# Designing a nanobody against a putative bacterial endonuclease domain

The target is a bacterial protein annotated as containing a putative restriction endonuclease domain, and the sequence here may be just one domain of it.

Target sequence: MGERAIVSAQDPIRLGPHSEPQPDVALLRPRPDFYASAHPGPEDVLLIVEVAETSADYDRTVKIPLYARHGIPEAWLVDLAEERVEIYRQPGPEGYREIHIARRGDMVSPALVPGLAVAIEEILG

Starting nanobody (VHH): QVQLQESGGGLVQAGGSLRLSCAASAADFRLYGMGWYRQAPGKERAAAAAAYADGITVAADSVKGRFTISRDNAKNTVYLQMNSLKPEDTAVYYCAAAKLFSSTPPYWGQGTQVTVSS

Structure prediction before any mutation:
Amino acid sequence: MGERAIVSAQDPIRLGPHSEPQPDVALLRPRPDFYASAHPGPEDVLLIVEVAETSADYDRTVKIPLYARHGIPEAWLVDLAEERVEIYRQPGPEGYREIHIARRGDMVSPALVPGLAVAIEEILG
Amino acid sequence: QVQLQESGGGLVQAGGSLRLSCAASAADFRLYGMGWYRQAPGKERAAAAAAYADGITVAADSVKGRFTISRDNAKNTVYLQMNSLKPEDTAVYYCAAAKLFSSTPPYWGQGTQVTVSS
Repeated sequence: MGERAIVSAQDPIRLGPHSEPQPDVALLRPRPDFYASAHPGPEDVLLIVEVAETSADYDRTVKIPLYARHGIPEAWLVDLAEERVEIYRQPGPEGYREIHIARRGDMVSPALVPGLAVAIEEILG
Repeated sequence: QVQLQESGGGLVQAGGSLRLSCAASAADFRLYGMGWYRQAPGKERAAAAAAYADGITVAADSVKGRFTISRDNAKNTVYLQMNSLKPEDTAVYYCAAAKLFSSTPPYWGQGTQVTVSS
């Protein structure tokens, strides 16, 4: 059985003492304290998903690099205007080292949750 | 308002088993994350196991493979099956309930003593 994940929607992720973004969706590791006392940190995150209708350039230039610098293992940018999902993997201080584009007709899985297969048309609507 | 009532604690010899129960009074029990914490003498209260609302469960590394949490949403009850008990498992065990990612503090039970003798 692969990694199990808790779904978080628009809840804070504590990236640092002065940064707690609220991504549209996050997949989190289960914890025995069930996050009752503290927000998730970067070590708890398996995937972040950002959905952009008109904000894709901001997300691409600000949010995605932020997640990479804090070691978020994978991020997806859902660009509704361009009808595509940008998949970012392998974080580093200069950004993500792997970028893949998926479109309608593709199935994708987060690298750390391979048992979760998502059809792109379900994401894009 | 959530009220939690633990039961099932007691004295057991090392290698033995116990099953703790926690009955919850909550109309929306299925929406809560449920957990078991324990506090050993002289130590801080620590999480032992959790059962998320969606059915995912997890145990702390110190008890993984020996303790199993389960929940019965129809009975508003969460259980902790404790096997292969060791003297270091001696503690007061507390049931906790929280709506996840909320600023609201968890609800706590009164605790039940588990004593594991050598």

The site combines the target's loop from P30 to S37 with strand and loop residues near its N-terminus, including R4 and I6. Numbering is sequential along each chain and follows no antibody scheme. All structures and binding effects here are computed, not measured.

Each mutant is made from the incumbent, the best design so far, and compared with it. Changes always refer to the binder.

## 1. G55A/A97G

G55 in CDR2 grazes the target's R4, and A97 in CDR3 grazes its F34. With the incumbent as the baseline, G55A/A97G sharply lowers predicted affinity and is dropped.

No reliable bound structure emerges. Such light contacts explain little, but adding or removing glycine alters backbone freedom and may reshape either loop.

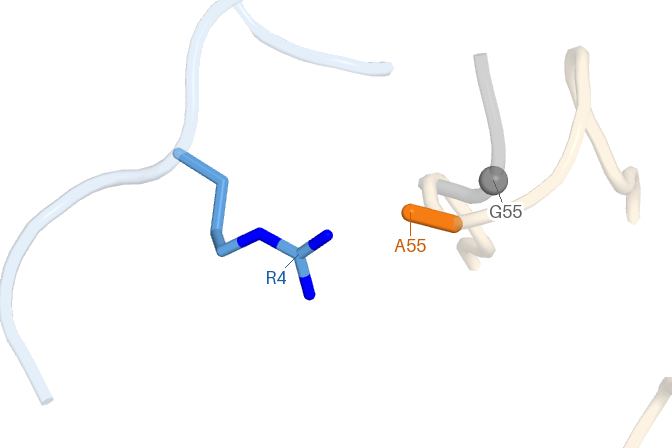
G55A beside the target's R4, with the old side chain gray, the new one orange and target residues blue. Each close-up shows one of several predicted models, with close polar atoms joined by dashes; the discussion ignores those that don't recur across predictions.

## 2. Y52W/I56V

In CDR2, Y52 rests against the target's I6, P30 and F34 and hydrogen-bonds to the R31 backbone, while I56 meets R4, I6 and P30. If Y52W/I56V is applied, binding is expected to fall steeply, so the incumbent stays.

The mutant cannot be placed with confidence. Tryptophan is bulkier and lacks tyrosine's hydroxyl, and valine is shorter than isoleucine, so either could spoil the fit.

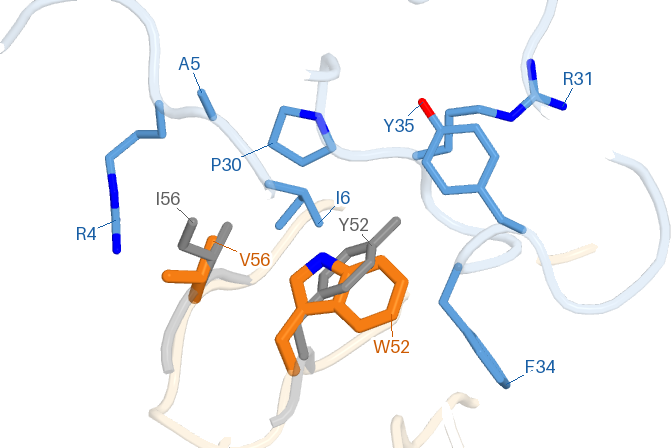
Y52W/I56V near the target's I6, P30, R31 and F34.

## 3. G55K/I56R

G55 lies at the edge of the target's R4, and I56 sits against R4, I6 and P30. For G55K/I56R, the predicted direction of binding is strongly downward, and the pair is discarded.

Its binding mode is unresolved. Positive charges may be unwelcome so close to the target's arginine, and I6 and P30 lose a nonpolar partner.

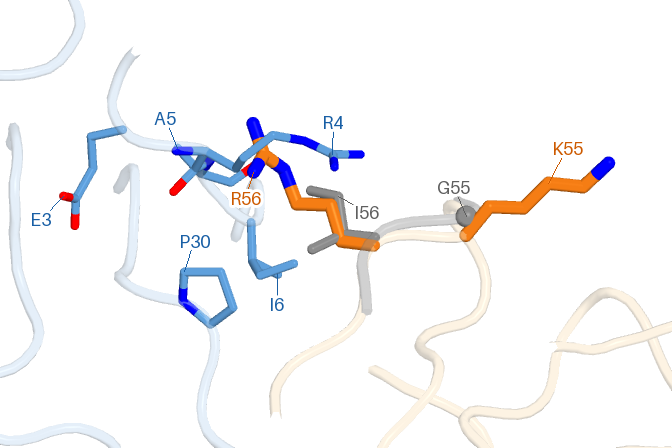
G55K/I56R near the target's R4, I6 and P30.

## 4. G33P/P106K

G33 in CDR1 brushes the target's F34, and P106 in CDR3 brushes A36. Modelling places G33P/P106K far below the incumbent, which stands.

No convincing complex forms in the model. Proline restricts the backbone, so gaining one in CDR1 or losing one in CDR3 could disturb loop shape.

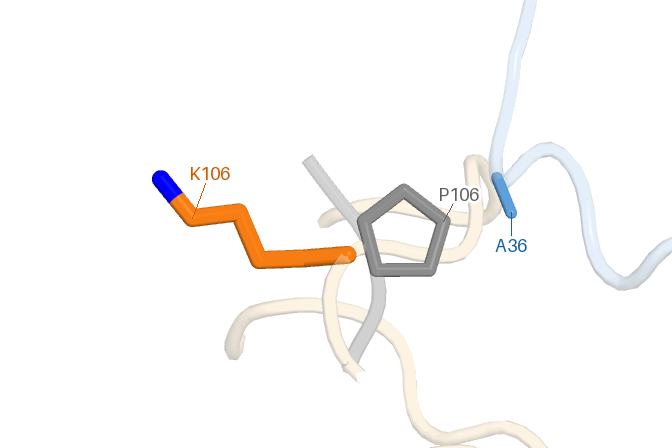
P106K beside the target's A36.

## 5. M34T/Y52L

The binder's M34, in CDR1, only skims the target's F34, whereas Y52 contacts I6, P30, R31 and F34. Relative to the incumbent, M34T/Y52L greatly reduces predicted affinity and is not kept.

The pose is uncertain. Leucine offers neither a ring nor a hydrogen bond to R31. Position 34 usually points into a nanobody's core, so threonine might also unsettle CDR1.

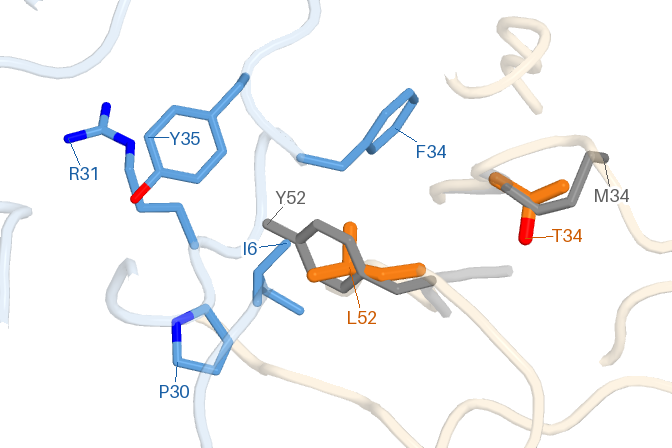
M34T/Y52L near the target's I6, P30, R31 and F34.

## 6. G33W/Y52L

G33 and Y52 both border the target's F34, the glycine lightly and the tyrosine closely. With G33W/Y52L applied, computed binding goes down a long way, and the incumbent remains.

Again no dependable placement is found. Y52L, shared with the previous mutant, is a natural suspect, though tryptophan could also crowd F34.

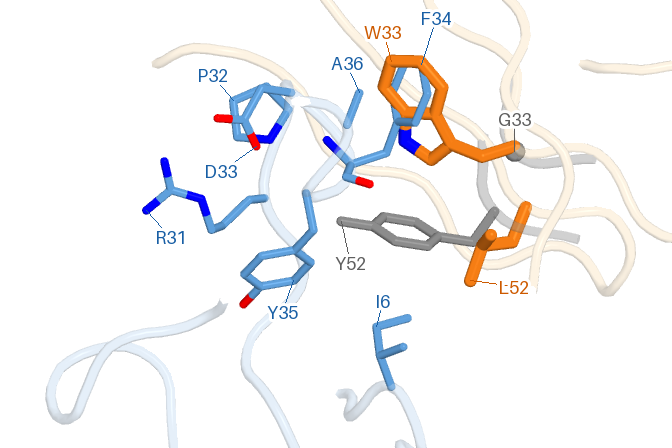
G33W/Y52L near the target's I6 and its R31 to A36 stretch.

## 7. A50G/Y52H

A50 in CDR2 lies against the target's P32 and F34, near where Y52 bonds to R31. The predicted trend for A50G/Y52H is steeply downward, so neither change is retained.

The model settles on no clear arrangement. Glycine removes a methyl group from the interface, and histidine may be too short to reach the R31 backbone.

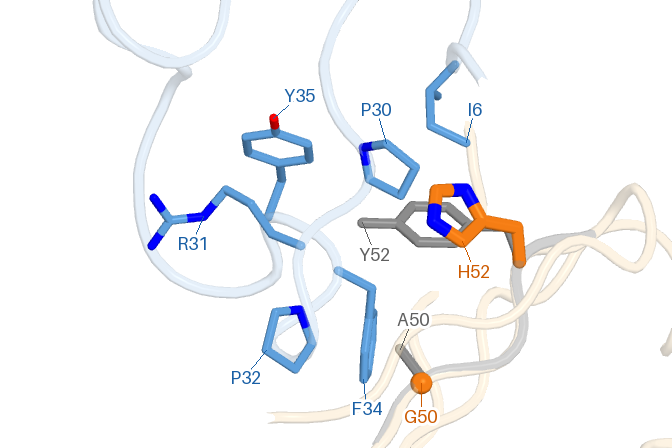
A50G/Y52H near the target's P30, R31, P32 and F34.

## 8. Y52E/A59V

Y52 covers the target's I6, P30 and F34, while A59 in CDR2 has only a glancing contact with P32. The prediction ranks Y52E/A59V far beneath the incumbent, and it is set aside.

There is no trustworthy complex to inspect. Burying a carboxylate among nonpolar groups is probably costly, although the valine's share is unknown.

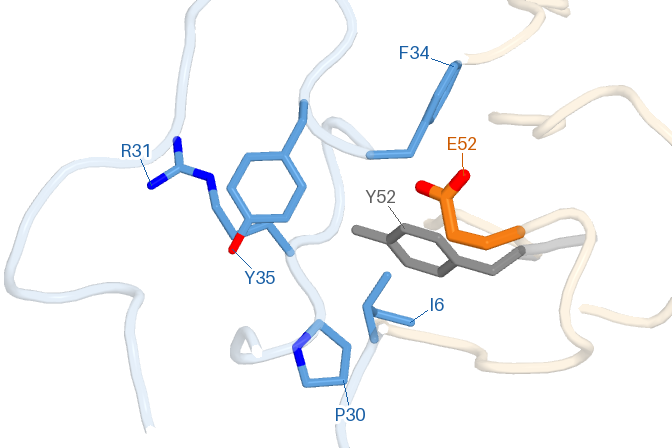
Y52E near the target's I6, P30, R31 and F34.

## 9. A98L/L100F

In CDR3, A98 contacts the target's F34 and A36, and L100 leans on F34. Against the incumbent, A98L/L100F lowers modelled affinity by a wide margin and is dropped.

The binder's position becomes uncertain. Both changes add hydrophobic bulk beside the same ring, and there may be no room for these particular shapes together.

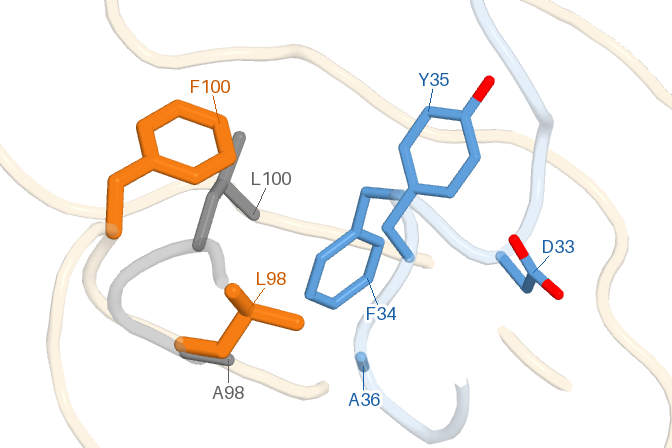
A98L/L100F near the target's F34 and A36.

## 10. G35N/D54E

G35 in CDR1 just reaches the target's F34, and D54 in CDR2 just reaches I6. If G35N/D54E is introduced, binding is predicted to drop heavily, leaving the incumbent in place.

No credible pose results. D54E is chemically mild, while a side chain at position 35 might take space that F34 needs, but the pair does not separate these effects.

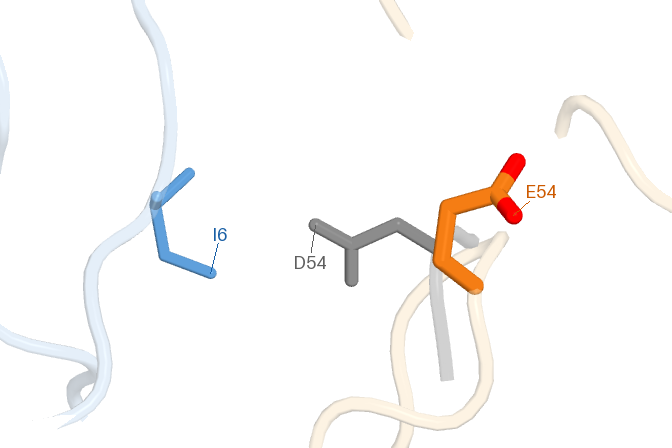
D54E beside the target's I6.

## 11. A96P/A97I

At the base of CDR3, A96 sits against the target's F34 and A97 touches it faintly. Expected binding for A96P/A97I points sharply downward, and the mutant is discarded.

The model cannot dock it convincingly. Proline removes a backbone hydrogen-bond donor and isoleucine adds branched bulk, either of which could distort the strand entering CDR3.

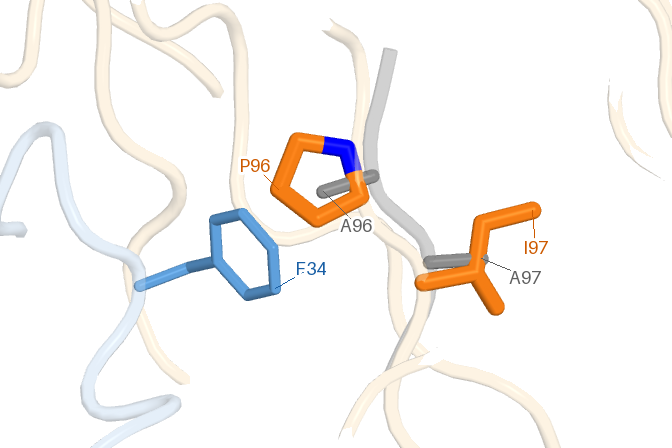
A96P/A97I beside the target's F34.

## 12. G33N/A97S

G33 in CDR1 and A97 in CDR3 each make marginal contact with the target's F34. Modelling places G33N/A97S above the incumbent, and it becomes the new incumbent.

N33 now lies firmly against F34, while S97 still only grazes it. Asparagine may fill a gap without proline's rigidity or tryptophan's bulk, and serine stays close to alanine in size. The added contact suggests a role for N33, but neither change is tested alone.

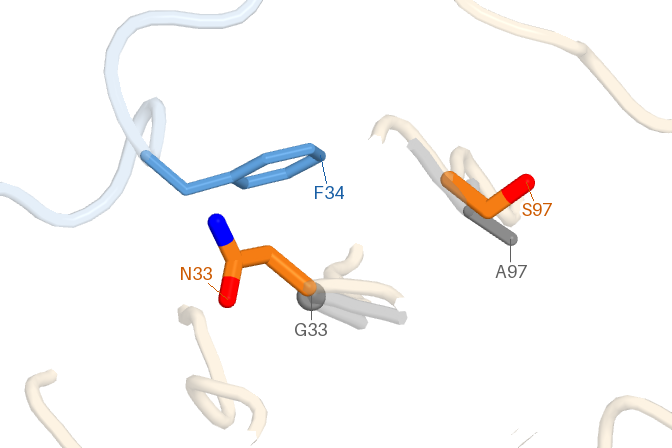
G33N/A97S beside the target's F34.

## 13. G35V/F101I

G35 skims the target's F34, and F101 in CDR3 spreads across S8, D11, L28, Y35 and P40. With the new incumbent as the baseline, G35V/F101I greatly lowers predicted affinity and is not kept.

No firm pose is obtained. Isoleucine cannot reproduce the ring's broad contact. Alternatively, valine may intrude on F34, as suspected for asparagine at position 35.

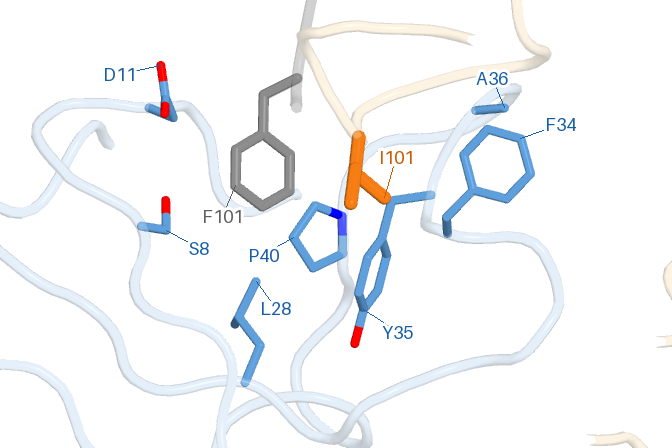
F101I near the target's S8, D11, L28, Y35 and P40.

## 14. Y52E/S97G

Y52 meets the target's I6, P30, R31 and F34, with its hydrogen bond to R31 intact, and S97 brushes F34. If Y52E/S97G is applied, computed binding falls drastically, so the incumbent holds.

The bound arrangement is again unclear. Both glutamate at 52 and glycine at 97 appear in earlier poorly ranked mutants, so lost ring packing and a looser CDR3 are each plausible causes.

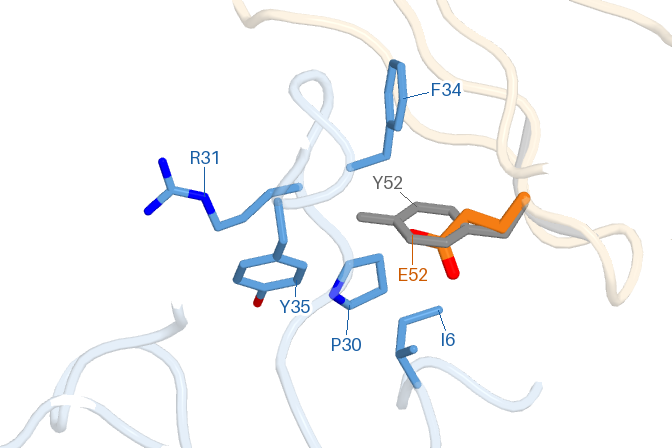
Y52E near the target's I6, P30, R31 and F34.

## 15. A98K/F101R

In the incumbent, A98 rests on the target's F34, and F101 contacts S8, D11, L28, Y35 and P40. For A98K/F101R, the predicted direction of binding is upward, and both changes are carried forward.

K98 lies against both F34 and A36, perhaps because its flexible, unbranched chain fits where leucine may not. R101 gives up the phenylalanine's broad contact and only grazes A9 and D11. Attraction to the acidic D11 is possible, but no salt bridge is seen, and the contacts do not fully explain the gain or assign it to either change.

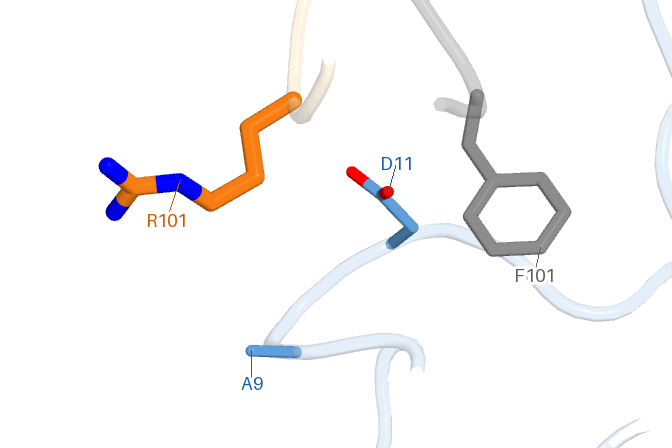
F101R near the target's A9 and D11.

## What the target wants from a binder

The best design overall carries G33N/A97S/A98K/F101R. It is predicted to bind far better than the start, with moderate confidence in the interface.

Final sequence: QVQLQESGGGLVQAGGSLRLSCAASAADFRLYNMGWYRQAPGKERAAAAAAYADGITVAADSVKGRFTISRDNAKNTVYLQMNSLKPEDTAVYYCASKKLRSSTPPYWGQGTQVTVSS

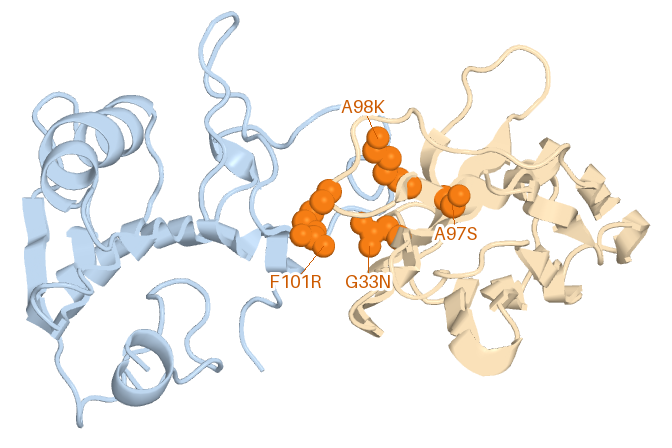
The final complex, with the target pale blue, the binder pale orange and side chains that differ from the start as orange spheres.

The predictions favor enclosing the target's F34, here with the binder's N33, Y37, A50, Y52, A96 and K98. Small nonpolar side chains at A47, A50, V58 and A60 cradle the target's P32, I56 covers I6 and P30, and K98 and P106 meet A36. Hydrogen bonds join the binder's Y37 and Y52 to the target backbone at D33 and R31, and the binder's T57 backbone to the target's R4.

Tyrosine at 52 looks especially worth keeping, since every mutant replacing it fares far worse, though always with a second change. The predictions also favor glycine at 35 and 55, isoleucine at 56, asparagine at 33 with serine at 97, and lysine at 98 with arginine at 101.

They disfavor the pairs that add prolines or hydrophobic bulk around the target's F34, or positive charges beside its R4. Because all changes come in pairs, these preferences apply most safely to the combinations tried.